# Shaping a minibinder against XoxI

A phenylalanine sits in a loop of XoxI, a Peribacillus protein, directly after a valine and a tyrosine. This greasy trio forms one part of our binding site, which also includes a second loop and a largely hydrophobic helix near the N terminus.

The target sequence: MKLKRSLFITALGLSILGSATGASAAETEGLVNSQETSFTQEPDGTGSTILAKNKVRMSLSTYNPILSTNYAVAKSSSDKIQEYIYARAKTFNGDGSLIKTKSARSTKTDYIGVKTLNNSVYFRNDFAIGTHTFKLKGYKTVNGQTKAYW

The starting design, a helical minibinder of 92 residues: SSLSRAELIQIILKKIYESPADALAMIIRLLYEKIKKEDHEINPKSLRFEVRRFLAKLLQRVDNPEERKRIRELLKSVDSVDFEEELREFAQ

The two are predicted to dock like this:
């Protein structure tokens, strides 16, 4: 099939591209699904000091931006600075086959995030799984999973 | 100064209703220019992939059954587009 072109279509395409390349315009665009959960990170009782409970948060969000690749973002955050903090997002086809995995880890911080692509053309029922870890001296380790769909 | 994503979607949906062939040409040109600006490799296979993906994303955003039907029909017609000819015309 050979497609006709017009000057209007060309001009519109150039105008749309100008706006689409703006980074700030696309930051929240395309959010589809989000899961956020909170957990208490309990002291492990090994020190002589009575420690306060800590709150940790795990989130996973899926995005379907109109002009770019689908992606998932896994985030791990904590009220207290962690000695080790970890986030991983895996993206899957709806049939459960793996598309992509990315992880991030850090020390001496209270947050980390990772962005993992879903480059499927047919992404119906595709999903992501987040994996989160929080380690702090004097506290029990917290591990958890999150899940979100396209 | 710039089009919102919602405005872009409505323009494309209106064009799909008025003239599916013009809508498809507009979508192909839009994605060609985007890929070119990003300095990515452009060939008939990659451009066809991007057009199909865009239409699939558009379909996920649309709830109206008649609009969804038209988008699905447009997705089918992508298979019959001569992307080599389209790319030659863009190079002019």

All structures here are computed, and the effect of each sequence change is inferred from those models rather than measured. At each step, a script makes substitutions in the template, meaning the best design so far.

## Step 1: A56->F

Against the target, A56->F makes for a far better predicted binder. The alanine, in the binder's third helix, only grazes the target's V121 and F123. Phenylalanine reaches across to lie against Y122 and F123, probably filling space beside these rings that a methyl group leaves empty. The binder's R52 and Q60 lose hydrogen bonds to the target's Y122 and N64, apparently an affordable price. This variant becomes the template.

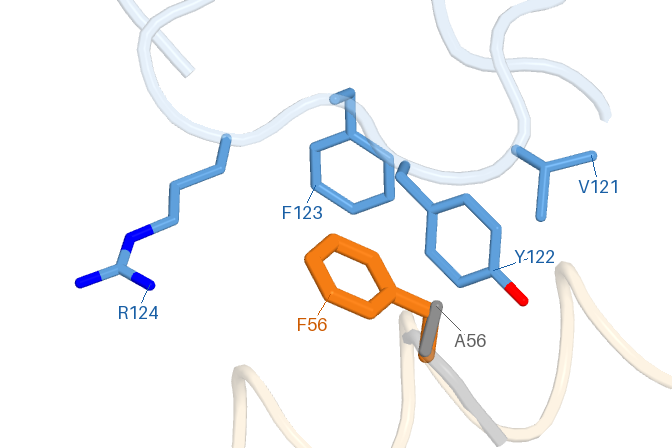
A56->F beside the target's V121, Y122 and F123, with the old side chain gray, the new one orange and target residues blue. In every panel, a dashed line is a polar contact in that particular model; the text follows the consensus of the predictions, so the two can differ.

## Step 2: K37->S + R53->L

K37->S + R53->L versus the template is a tie in predicted binding. The binder's K37, in helix 2, has only a glancing contact to lose. In helix 3, leucine gives up R53's hydrogen bond to the target's T69, but keeps touching V121 and adds F123. Hydrophobic contact may be compensating for the polar loss. The template stays.

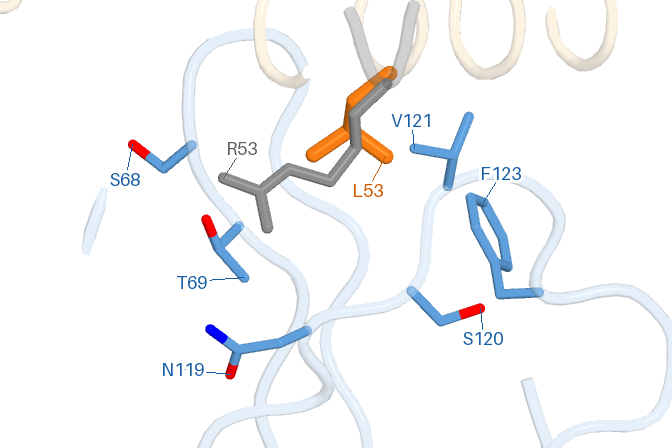
R53->L near the target's T69, V121 and F123.

## Step 3: R29->E

In the R29->E variant, modelled recognition of the target is intact. The arginine in the binder's helix 2 rests against the target's L14, whereas glutamate touches I9 and hydrogen-bonds to T10. Either charge seems able to find a place along the target helix, and the template is unchanged.

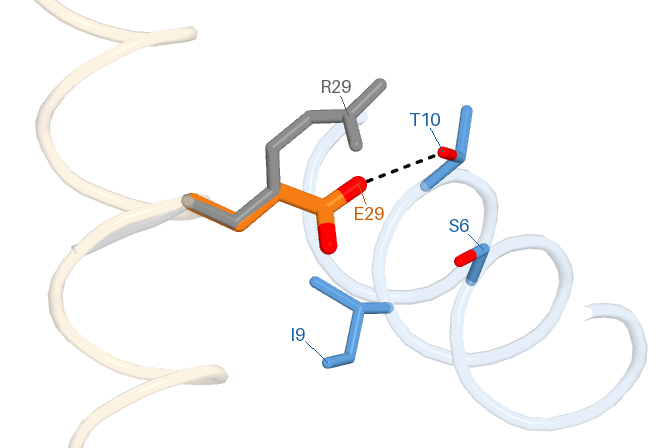
R29->E near the target's I9 and T10, with the old binder overlaid on the new pose.

## Step 4: F56->I

Against the template, the F56->I variant loses on predicted affinity. Isoleucine still reaches the target's Y122 and F123, though the binder's R53 slips off V121. Being hydrophobic is apparently only part of the job: a short, branched side chain probably covers the two rings less well than a flat aromatic one. We keep F56.

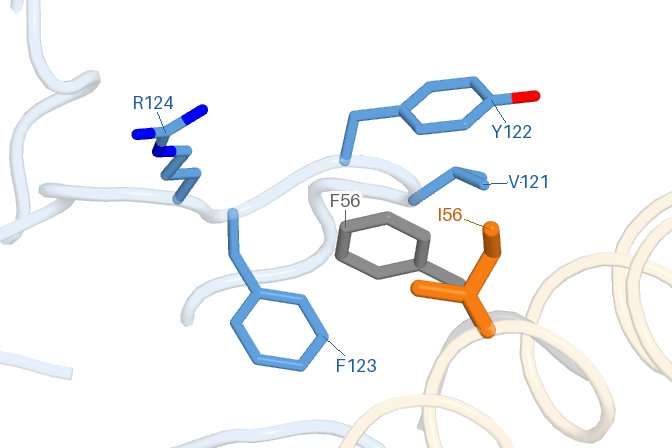
F56->I facing the target's Y122 and F123.

## Step 5: K15->M + R61->E

With K15->M + R61->E applied, binding is expected to be sharply reduced. The binder's K15 merely brushes the target's I9, and methionine makes no lasting contact. R61, in helix 3, has more at stake: it hydrogen-bonds to the backbone of the target's N64 and lies against N64 and I66.

Glutamate hardly reaches N64, cannot donate that bond, and brings negative charge near the target's E29. That makes it the likelier cause, although the substitutions are not tested separately. Neither is kept.

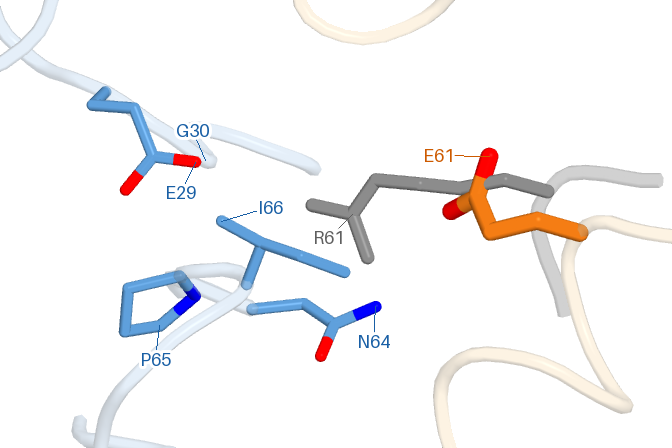
R61->E near the target's E29, N64 and I66.

## Step 6: F56->E

F56->E makes for a much worse predicted binder. Glutamate stays in touch with the target's Y122 but loses F123, and the binder's R53 again leaves V121. A carboxylate likely pays to shed water beside these rings and gets little back. The template retains its phenylalanine.

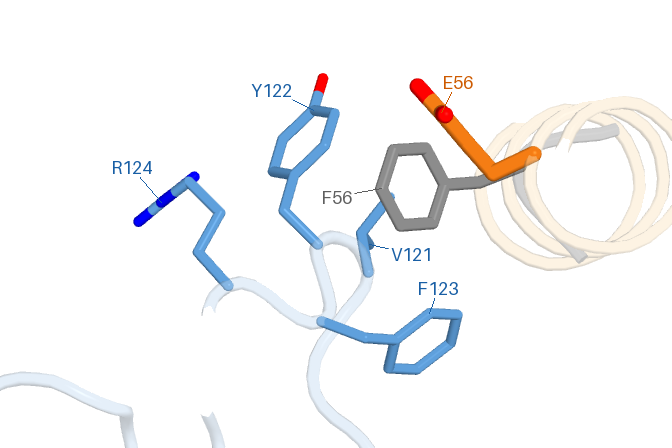
F56->E beside the target's V121, Y122 and F123.

## Step 7: L24->Y + K57->Y

L24->Y + K57->Y versus the template gives a large advantage to the template in predicted binding. The variant cannot be placed on the target reliably, so we can only read the old contacts.

The binder's L24 touches the target's L3. K57, in helix 3, hydrogen-bonds to the target's N64 and N70 and to the backbone of P65 and S68, while its stem runs along I66 and F123. A rigid tyrosine is unlikely to reproduce that network, but added bulk at position 24 could also contribute. The pair is dropped.

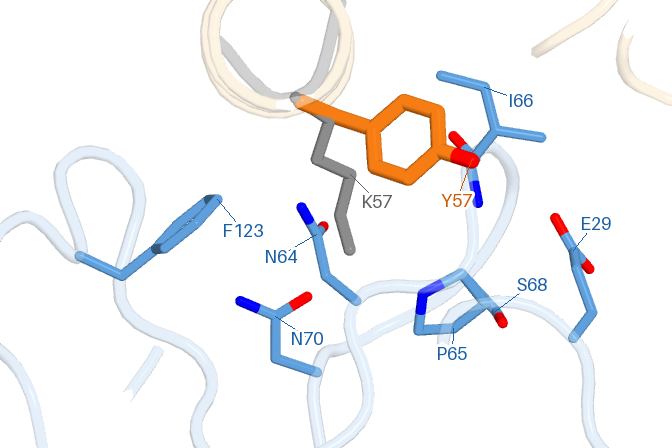
K57->Y near the target's N64, P65, S68 and N70, with the variant overlaid on the earlier design's pose.

## Step 8: A21->N + R53->M

In the A21->N + R53->M variant, predicted recognition is far poorer. Asparagine loses the alanine's faint contacts with the target's L3 and R5. Methionine keeps V121 but drops T69, without gaining F123 as leucine did. Farther away, the binder's L3 and L30 lose the target's I16 and L17. This looser fit along the target helix may matter, but we cannot assign it to either substitution. The template stands.

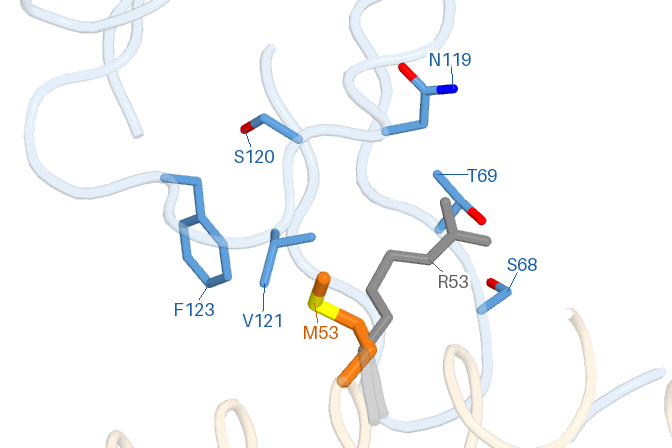
R53->M near the target's T69, V121 and F123.

## Step 9: S2->H + F49->N

Against the template, the S2->H + F49->N variant wins on predicted affinity. Histidine, near the binder's N terminus, lightly touches the target's S19 and A23, where serine had no stable contact. In helix 3, asparagine meets the target's V121 just as phenylalanine did.

The larger changes involve the neighbors. The binder's R53 leaves the target's T69 and hydrogen-bonds to the backbone of N119 and S120, while R52 settles against Y122. A smaller residue at 49 may give these arginines room, though neither substitution is isolated. Both join F56 in the new template.

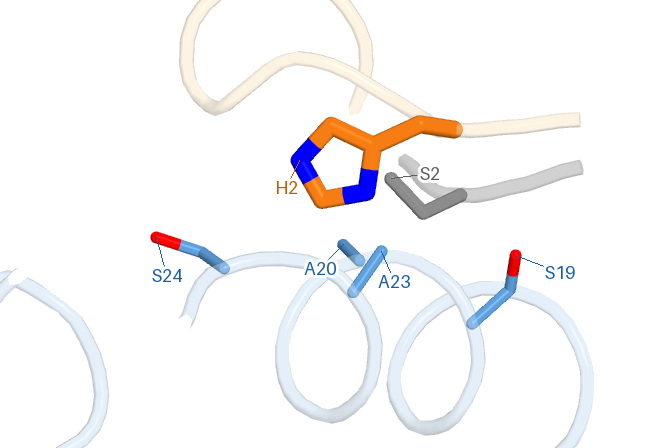
S2->H near the target's S19 and A23.

## Step 10: R5->V + D22->A

With R5->V + D22->A applied, binding is presumably maintained. In the binder's helix 1, valine forfeits the arginine's salt bridge to the target's E29 but still touches E29 and I66. Alanine loses D22's slight contact with the target's I9. The binder repositions, bringing its L30 against the target's L67, which may offset the missing charge pair. We keep the template.

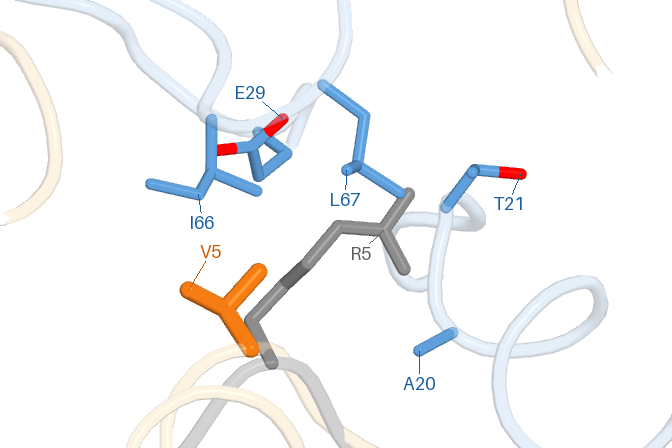
The binder's R5->V near the target's E29, I66 and L67.

## Step 11: R5->V + R53->S

R5->V + R53->S makes for a worse predicted binder. Valine again gives up the salt bridge to the target's E29. Serine still touches V121, but loses the arginine's hydrogen bonds to the backbone of N119 and S120. Since R5->V was tolerated in the previous pairing, the shortened side chain at 53 is the stronger suspect. Neither substitution goes forward.

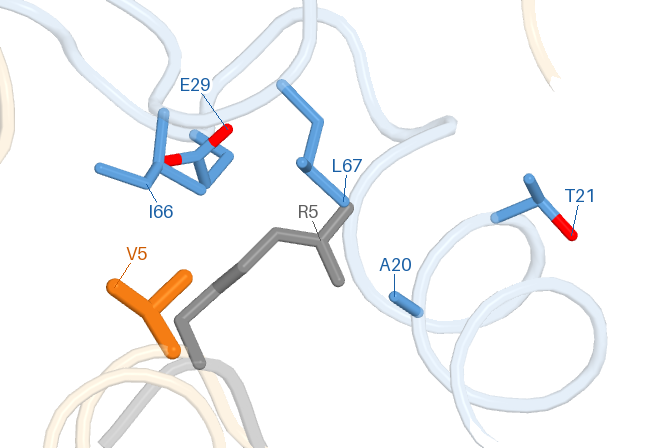
The binder's R5->V beside the target's A20, E29 and I66.

## Step 12: A25->L

A25->L versus the template comes out even in modelled binding. The alanine in helix 2 touches the target's L3, and leucine extends that contact to the target's R5 and I9. Meanwhile the binder's S1 loses a backbone hydrogen bond to the target's S19. There seems to be room for bulk here but little net reward, so A25 stays.

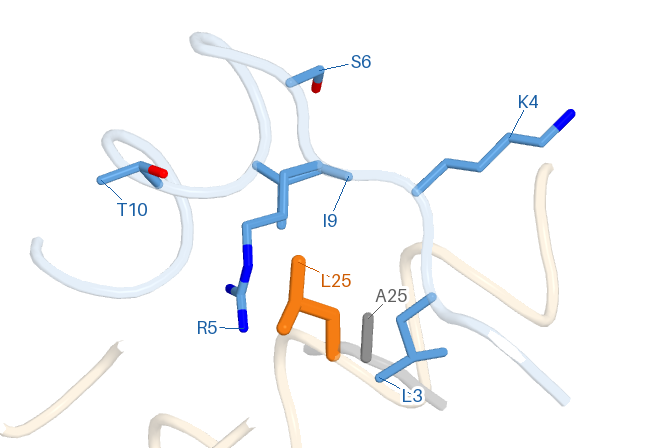
A25->L near the target's L3, R5 and I9.

## Step 13: L8->I + L30->V

In the L8->I + L30->V variant, computed recognition is much poorer. The binder's L8, in helix 1, nestles against the target's I16 and L67, while its L30, in helix 2, meets L17. Isoleucine contacts the target's L12 instead, valine only skims L12 and L67, and the binder shifts on the site.

Both replacements remain hydrophobic, so shape is the likely issue. They branch closer to the backbone, which alters packing and suits helices less well. Their separate effects are unknown, and both leucines stay.

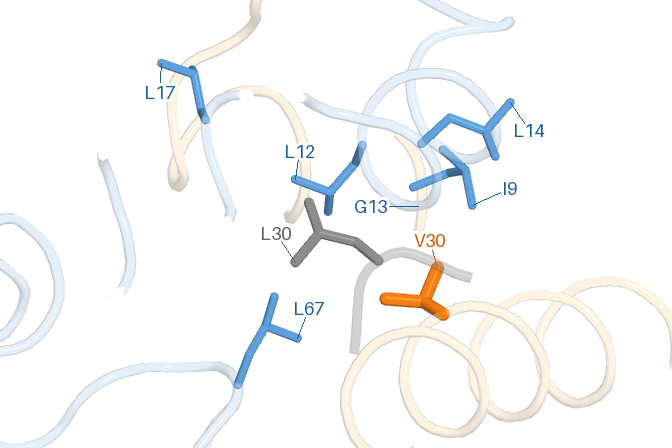
L30->V near the target's L12, L17 and L67.

## Step 14: D22->A + R68->K

Against the template, the D22->A + R68->K variant ties on predicted affinity. Alanine removes a marginal contact with the target's I9, and neither arginine nor lysine at 68, in the binder's helix 4, consistently touches the target. With so little changing at the interface, the tie is unsurprising. The template carries on.

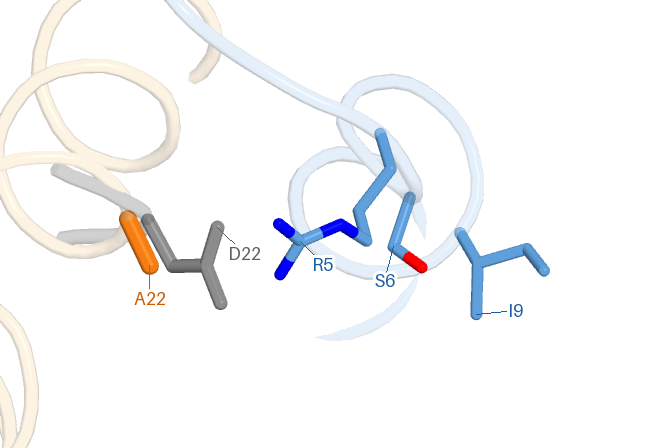
D22->A near the target's R5, S6 and I9.

## Step 15: R53->V

With R53->V applied, binding is predicted to fall steeply. Valine keeps contact with the target's V121 but cannot hydrogen-bond to the backbone of N119 and S120. The binder's L75 also loses the target's Y122.

This lone substitution shows that position 53 matters in this template, plausibly through arginine's reach and hydrogen bonding. Leucine was tolerated in step 2, but it reached the target's F123, in a design where R53 had yet to form those backbone bonds. We keep R53.

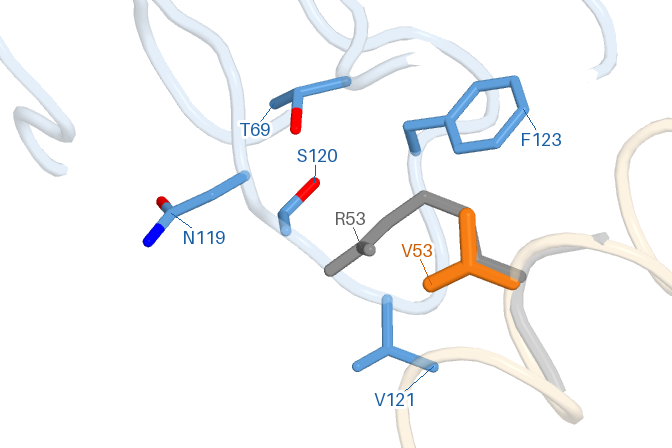
R53->V near the target's N119, S120 and V121.

## Step 16: K34->E + F56->I

K34->E + F56->I makes for a worse binder in the prediction. Glutamate in helix 2 still touches the target's L67 but loses the lysine's hydrogen bond to its backbone. Isoleucine holds on to the target's Y122 and loses F123. Because F56->I alone was already unfavorable in step 4, we cannot tell whether K34->E adds any cost. The template is retained.

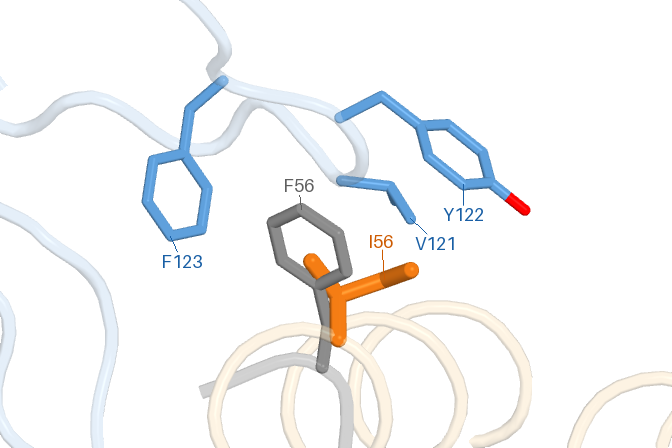
F56->I beside the target's V121, Y122 and F123.

## Step 17: D22->N

D22->N versus the template is a draw in expected binding. Asparagine removes a negative charge from helix 2, along with the aspartate's fleeting contact with the target's I9. As the alanine variants also suggest, this position seems to contribute little. The template does not change.

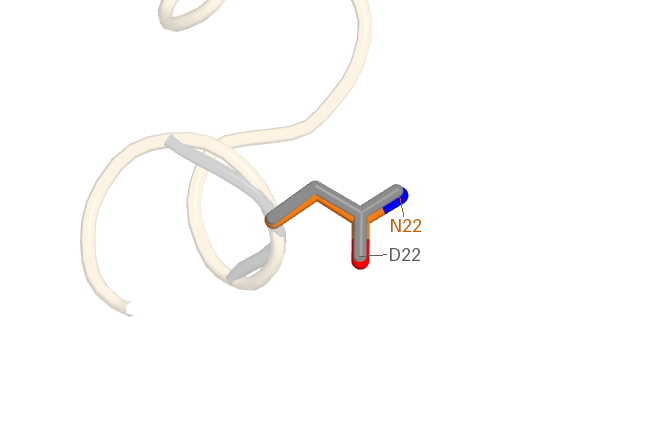
D22->N, with the old binder overlaid on the new pose and no target residue close enough to draw.

## The resulting design

The best design is the template from step 9, carrying S2->H + F49->N + A56->F. It is predicted to bind far better than the start, with a confidently modelled interface.

Its sequence: SHLSRAELIQIILKKIYESPADALAMIIRLLYEKIKKEDHEINPKSLRNEVRRFLFKLLQRVDNPEERKRIRELLKSVDSVDFEEELREFAQ

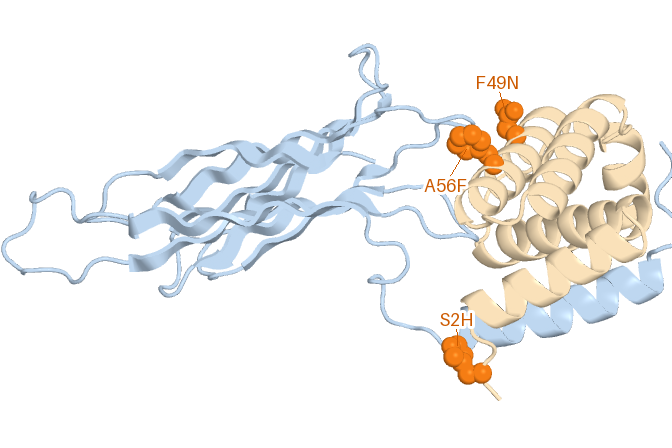
The whole final complex, with the target pale blue, the binder pale orange and the side chains that differ from the start as orange spheres.

## What XoxI wants from a binder

The predictions favor an aromatic side chain at binder position 56, against the target's Y122 and F123. Phenylalanine outperforms alanine, isoleucine and glutamate there.

Around it, they favor long, positively charged hydrogen-bond donors that reach the target's loop backbone: R53 for N119 and S120, K57 for P65 and S68, and R61 for N64. The evidence is direct for R53 and comes from paired substitutions for the others. H2 and N49 are favored as a pair.

The binder's L8 and L30 appear to supply the right hydrophobic shape for the target's I16, L17 and L67. Binder positions 5, 22, 25, 29, 37 and 68 tolerate change, at least in some combinations.

The models argue against short side chains at 53 and negative charge at 56. More tentatively, they also discourage an acid at 61, tyrosines at 24 and 57, and trading the leucines at 8 and 30 for residues that branch nearer the backbone.